User: What chemical problem does this site on a bacterial pyridoxamine 5'-phosphate oxidase N-terminal domain-containing protein pose for a 93-residue minibinder?

Target: MKALSEKAKQIIEKILYITLATISKDGQPWNSPVYCAFDENYNFYWISWRENQHSKNIRDNNRVFIVIYDSTVSEGQGQGVYIQAKAYELNDEKNINNALKYLDGRIGKQDRHKASQFQGNMPRRIYKAVPEKAWVNVDSRINGEFVDKRVEIKL

Starting binder: MKETFPDFFAKLYTTIMRLRQAGEIDNDTFDQAEDAADRAFLEVEDNGELGVEIPAETVARLLAAARELIIEKARSGGKVTAEQFLEILRRAQ

Predicted starting complex, target first:
């Protein structure tokens, strides 16, 4: 279990864009790749326009699913991290500044942001996803058949 | 009616998004324009100019100039830069 959790953390650290699944008001699934940073507790942070479809979806239903997958490997070697989470739009300066610490840190000092760029009449916001459950996929054989399954881990 | 430079930037960010949504610029130009707007905003703040008030009709003219600049750079393969947006803002003075 600890080996799988460490593998998941390596994937999260390596892969810059997550795939964020959201649900529209009418129940339609939506996928969005977003450039993400994360904190020590593996909360995820990103910047998005308030009018992006996934931002609208989150305002209506904040239950999201995250996939982080290294698609650059050979066939049969694929590994991903799968995360059930809740997402939040950050509206207060303290939470925005905390998220910006991780976001600016990931993109370098030259692209530093200020909270005022994400408040008021500004069209961009900062979002936070808080994990509830996480899995890593493993390959296994059961009764001679190849079975691709997800093993729950702790981040 | 008076607006401020943050009002201009809010509208500039929205303009950049609308251009991308309409397919008038590609992702590369979108990313450049957004980064340029971010850097220009920080420069205006560092100069203590966020509270400067300008007529709303001037903001509209500056936004039109910024929009045309972004489209021109997208079509010519040129780059959108913070200095270009700062030059446009200097026309308010």
């Amino acid at each position: 279990m600890k080996a799988l959790s460490e593998k998941a953390k390596q994937i999260i650290e390596k892969i810059l864009y997550i795939t964020l699944a959201t649900i529209s008001k009418d129940g339609q699934p939506w996928n969005s790749p977003v450039y993400c940073a994360f904190d020590e507790n593996y909360n995820f942070y990103w910047i998005s326009w308030r009018e992006n479809q996934h931002s609208k979806n989150i305002r209506d239903n904040n239950r999201v699913f995250i996939v982080i997958y290294d698609s650059t490997v050979s066939e049969g070697q694929g590994q991903g991290v799968y995360i059930q989470a809740k997402a939040y739009e950050l509206n207060d300066e303290k939470n925005i500044n905390n998220a910006l610490k991780y976001l600016d840190g990931r993109i370098g000092k030259q692209d530093r942001h200020k909270a005022s760029q994400f408040q008021g009449n500004m069209p961009r916001r900062i979002y936070k996803a808080v994990p509830e459950k996480a899995w890593v996929n493993v390959d296994s054989r059961i009764n001679g058949e190849f079975v691709d399954k997800r093993v729950e881990i702790k981040l | 009616m008076k607006e401020t430079f943050p009002d201009f930037f809010a509208k500039l960010y929205t303009t950049i998004m609308r251009l991308r949504q309409a397919g008038e610029i590609d992702n590369d130009t979108f990313d450049q324009a957004e980064d340029a707007a971010d850097r220009a905003f920080l420069e205006v703040e560092d100069n203590g100019e966020l509270g400067v008030e300008i007529p709303a009709e001037t903001v509209a003219r500056l936004l039109a100039a910024a929009r045309e600049l972004i489209i021109e750079k997208a079509r010519s393969g040129g780059k959108v830069t913070a200095e270009q947006f700062l030059e446009i803002l200097r026309r308010a003075q």

Reply: The binder must cover greasy groups, the target's W49, M122 and P123, beside charged ones, R112, K114 and R124, that are costly to shield from water. Every structure and outcome here is computed, not measured.

User: The binder's E45, on helix 2, rests against the target's K114. Is E45V likely to hurt the interaction?

Reply: Yes, it likely hurts badly. The binder docks differently, with V45 against the target's N121. Losing an acid beside the lysine may unseat it.

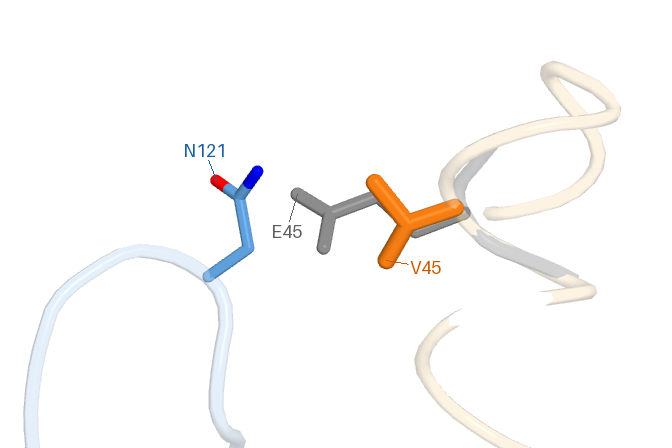
E45V near the target's N121, with the old binder laid onto the new pose (old side chain gray, new orange, target residues blue). Here and below, any dashes link polar atoms that lie close in one sampled model; the text counts only contacts that most of the models share.

User: The binder's D7, on helix 1, hydrogen-bonds to the target's N121. True or false: D7S weakens predicted binding.

Reply: True, by a wide margin. No reliable pose emerges, so any reason is tentative, but serine may be too short for that bond.

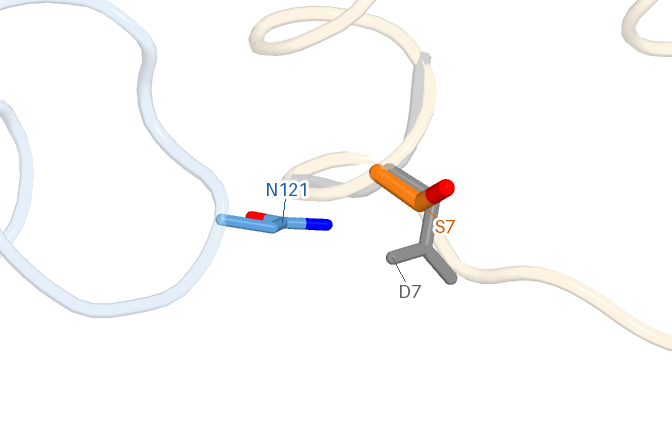
D7S near the target's N121, with the mutant laid onto the earlier pose.

User: The binder's D38, on helix 2, hydrogen-bonds to the target's H113 and Q117 and forms a salt bridge with R124. What does D38N do to the complex?

Reply: It is predicted to weaken it greatly. N38 hydrogen-bonds to Q117 and R124, but the salt bridge and H113 bond vanish. The two side chains are similar in size, which points to charge.

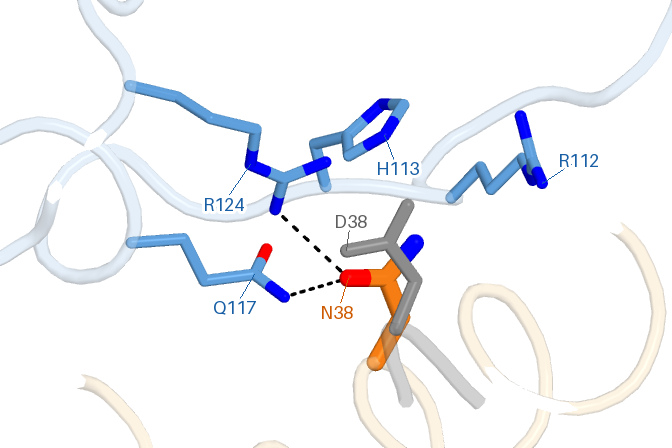
D38N with the target's R112, H113, Q117 and R124.

User: The binder's Y13, on helix 1, lies against the target's W49, M122, P123 and R124, hydrogen-bonding to the last. Would Y13R beat the working design?

Reply: Probably not; it should fall far short. Its placement is uncertain, but a positive charge plausibly suits neither the greasy patch nor R124.

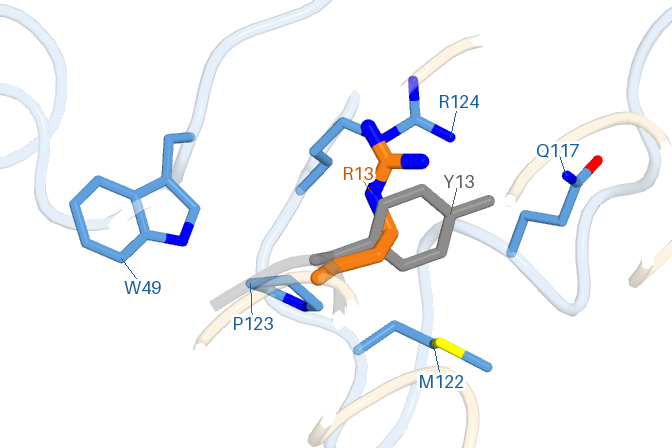
Y13R with the target's W49, Q117, M122, P123 and R124.

User: The binder's F41, on helix 2, touches the target's Q117 and M122. Is F41Y likely to hurt?

Reply: No, it should help. Y41 keeps both contacts and hydrogen-bonds to the target's S116, so the added hydroxyl probably explains the gain. The working design now carries F41Y.

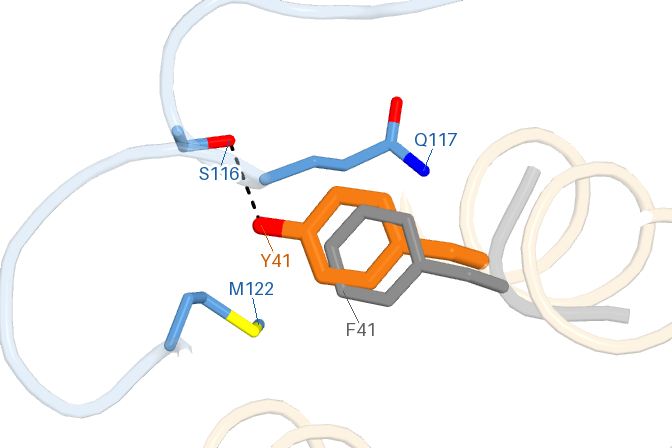
F41Y with the target's S116, Q117 and M122.

User: The binder's M17, on helix 1, leans on the target's W49. True or false: M17Y binds less well than the working design.

Reply: False; it is predicted to bind better. Y17 touches the target's W49 and E51 and hydrogen-bonds to the E51 backbone and N52, while the binder's E34 now packs against W49. Tyrosine seems to cover the tryptophan while reaching the polar loop beyond. M17Y joins the working design.

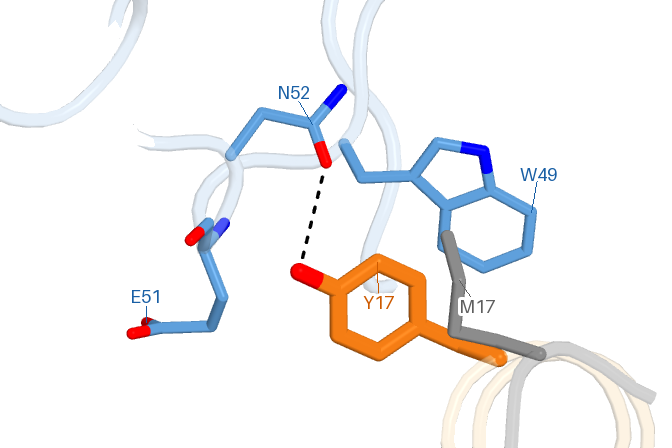
M17Y with the target's W49, E51 and N52.

User: The binder's L50, in a loop, has no consistent target contact. What does L50I do to the complex?

Reply: Nothing notable is predicted. I50 also stays off the interface, and the edit is not kept.

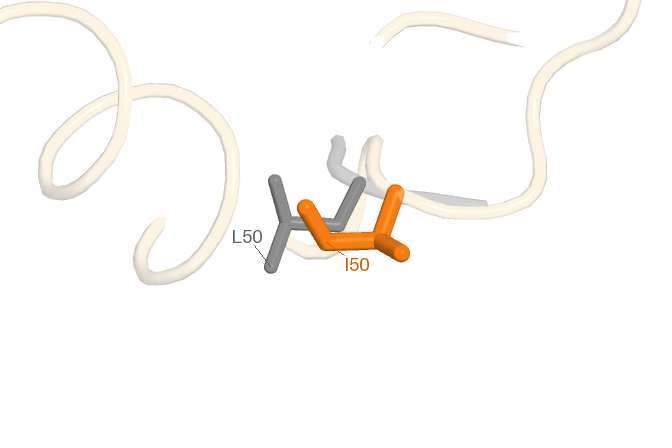
L50I, with no target residue close enough to draw.

User: The binder's M1 has no stable contact either. Would M1G beat the working design?

Reply: Probably not; they should be even. G1 finds no partner, so trimming this end likely changes little. M1 stays.

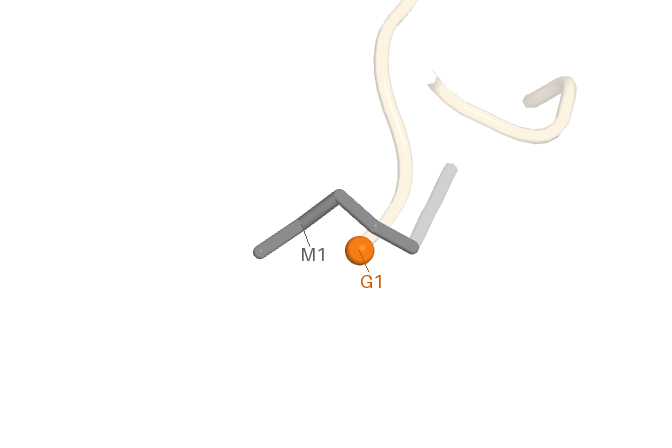
M1G, with no target residue in range.

User: The binder's E49 is another loop residue without a regular partner. Is E49L likely to hurt?

Reply: No, the interaction probably stays the same. L49 makes no lasting contact, suggesting this charge contributes little. The working design is unchanged.

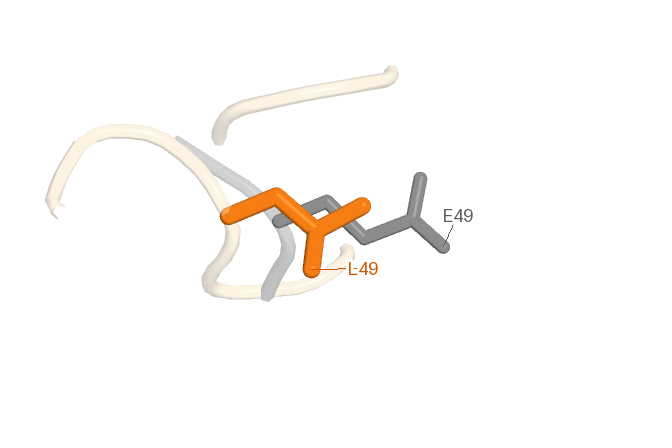
E49L, with no target residue nearby to show.

User: In the working design, Y13 keeps its earlier contacts and also hydrogen-bonds to the target's Q117. True or false: Y13I binds less well.

Reply: False; predicted binding is about equal. I13 touches only the target's P123 and R124. The binder's R18 and Q21 take up W49 as F30 leaves it, and Y17 trades E51 packing and its N52 bond for contact with R124. This rearrangement may offset the missing ring. Y13 stays.

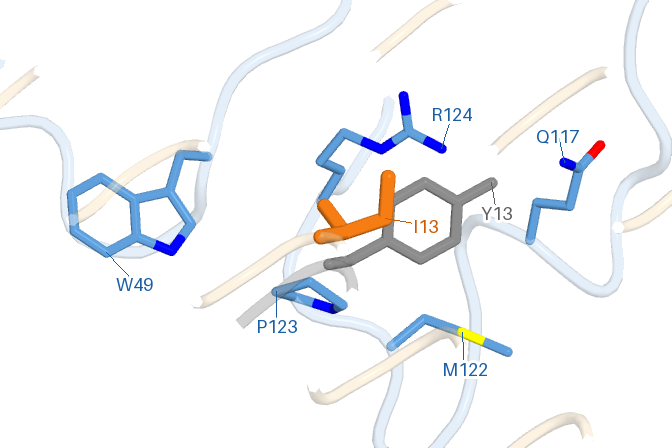
Y13I with the target's W49, Q117, M122, P123 and R124.

User: The binder's D38 still engages the target's H113, Q117 and R124. What does D38G do to the complex?

Reply: It weakens it sharply in the prediction. G38 only grazes Q117, and the binder's E34 stops packing against R124. As with asparagine, the missing carboxylate is the likely cause, though glycine may also loosen the helix.

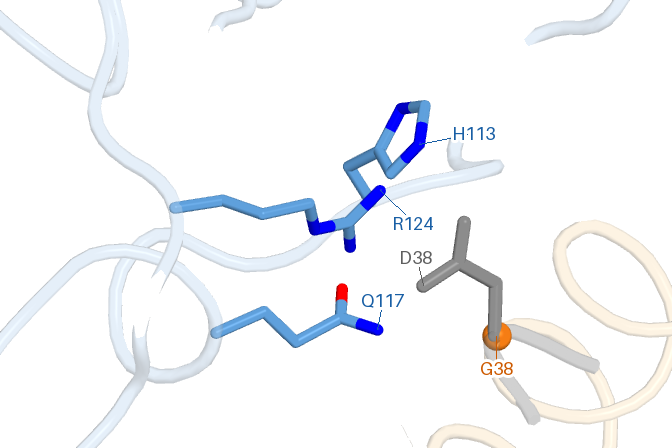
D38G with the target's H113, Q117 and R124.

User: The binder's E45 now forms a salt bridge with the target's K114 as well as touching it. Would E45N beat the working design?

Reply: Probably not; it should be far worse. The pose changes, and N45 only brushes the target's N121. Polarity alone apparently cannot replace glutamate's charge and reach.

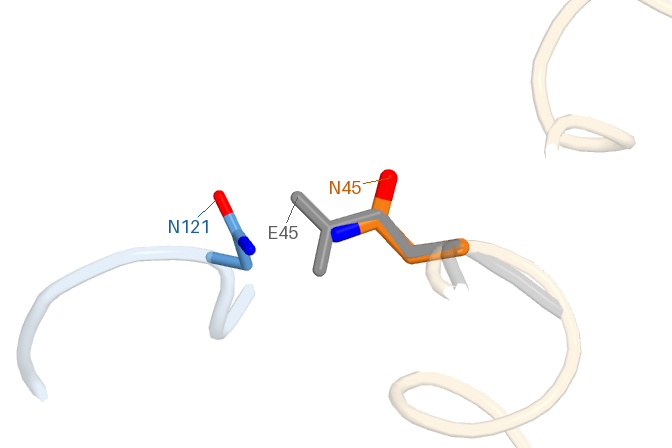
E45N near the target's N121, with the old binder laid onto the new pose.

User: Is Y13F likely to hurt, given the binder's Y13 hydrogen-bonds to the target's Q117 and R124?

Reply: No, binding probably stays the same. F13 loses both bonds but still lies against W49, M122, P123 and R124. Together with isoleucine, this suggests nonpolar packing matters more than the hydroxyl. The edit is not kept.

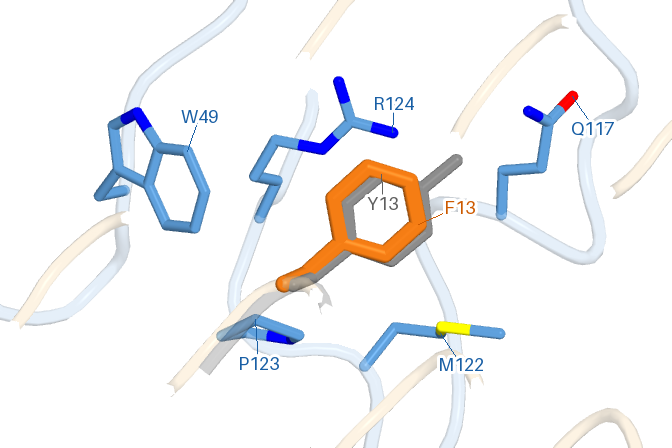
Y13F with the target's W49, Q117, M122, P123 and R124.

User: True or false: E45Y, replacing the binder's salt-bridge partner for the target's K114, binds less well.

Reply: True, it is predicted to bind far less well. Y45 touches and hydrogen-bonds to the target's N121 in an altered pose. Valine, asparagine and tyrosine all shift the binder, suggesting the K114 pairing holds it in place.

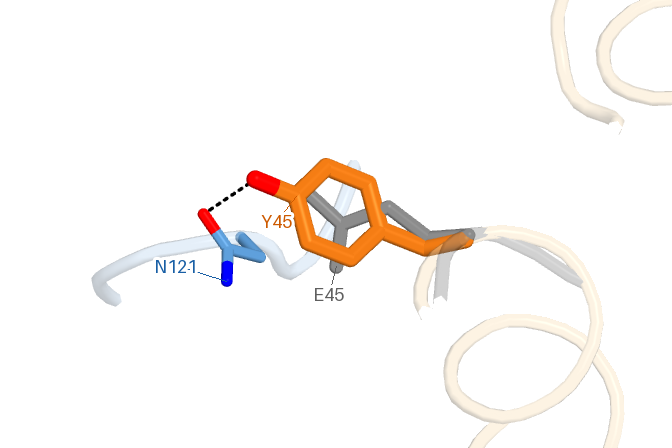
E45Y near the target's N121, with the old binder laid onto the new pose.

User: The binder's Y17 spans the target's W49, E51 and N52. What does Y17E do to the complex?

Reply: It is predicted to weaken it. E17 touches only W49, and the binder's Y13, F30 and E34 all lose their packing against that tryptophan. The ring probably supports this cluster, and an acid may be unwelcome near E51. Y17 stays.

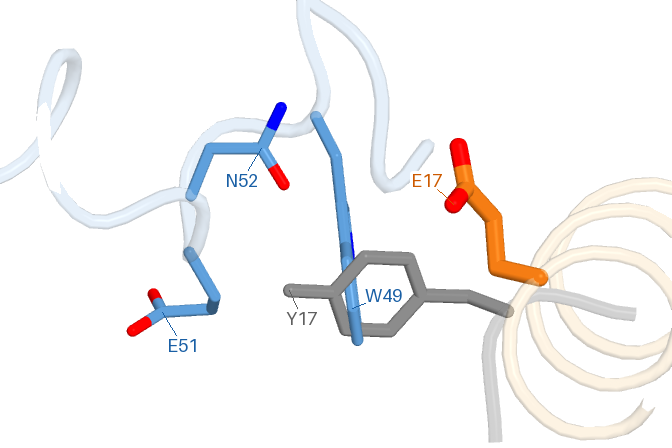
Y17E with the target's W49, E51 and N52.

User: Which design comes out best overall?

Reply: The one carrying F41Y and M17Y, which has a confidently modelled interface and is predicted to bind far better than the start.

Final binder: MKETFPDFFAKLYTTIYRLRQAGEIDNDTFDQAEDAADRAYLEVEDNGELGVEIPAETVARLLAAARELIIEKARSGGKVTAEQFLEILRRAQ

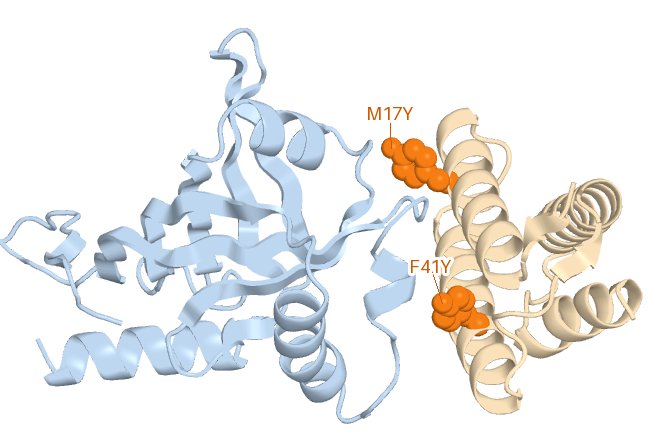
The final complex, target pale blue and binder pale orange, with side chains that differ from the start as orange spheres.

User: What does this target want from a binder?

Reply: The predictions favor acids on helix 2: D38 facing the target's H113, Q117 and R124, and E45 facing K114. They favor tyrosines that both pack and hydrogen-bond, at binder position 41 toward the target's S116 and at 17 toward W49, E51 and N52. Binder position 13 accepts tyrosine, phenylalanine or isoleucine against the target's P123 and R124, while edits at 1, 49 and 50 make little difference.

They disfavor neutral replacements at binder positions 38 and 45, arginine at 13 and glutamate at 17. Serine at 7 is also best avoided, although D7's bond to the target's N121 is absent from the final model.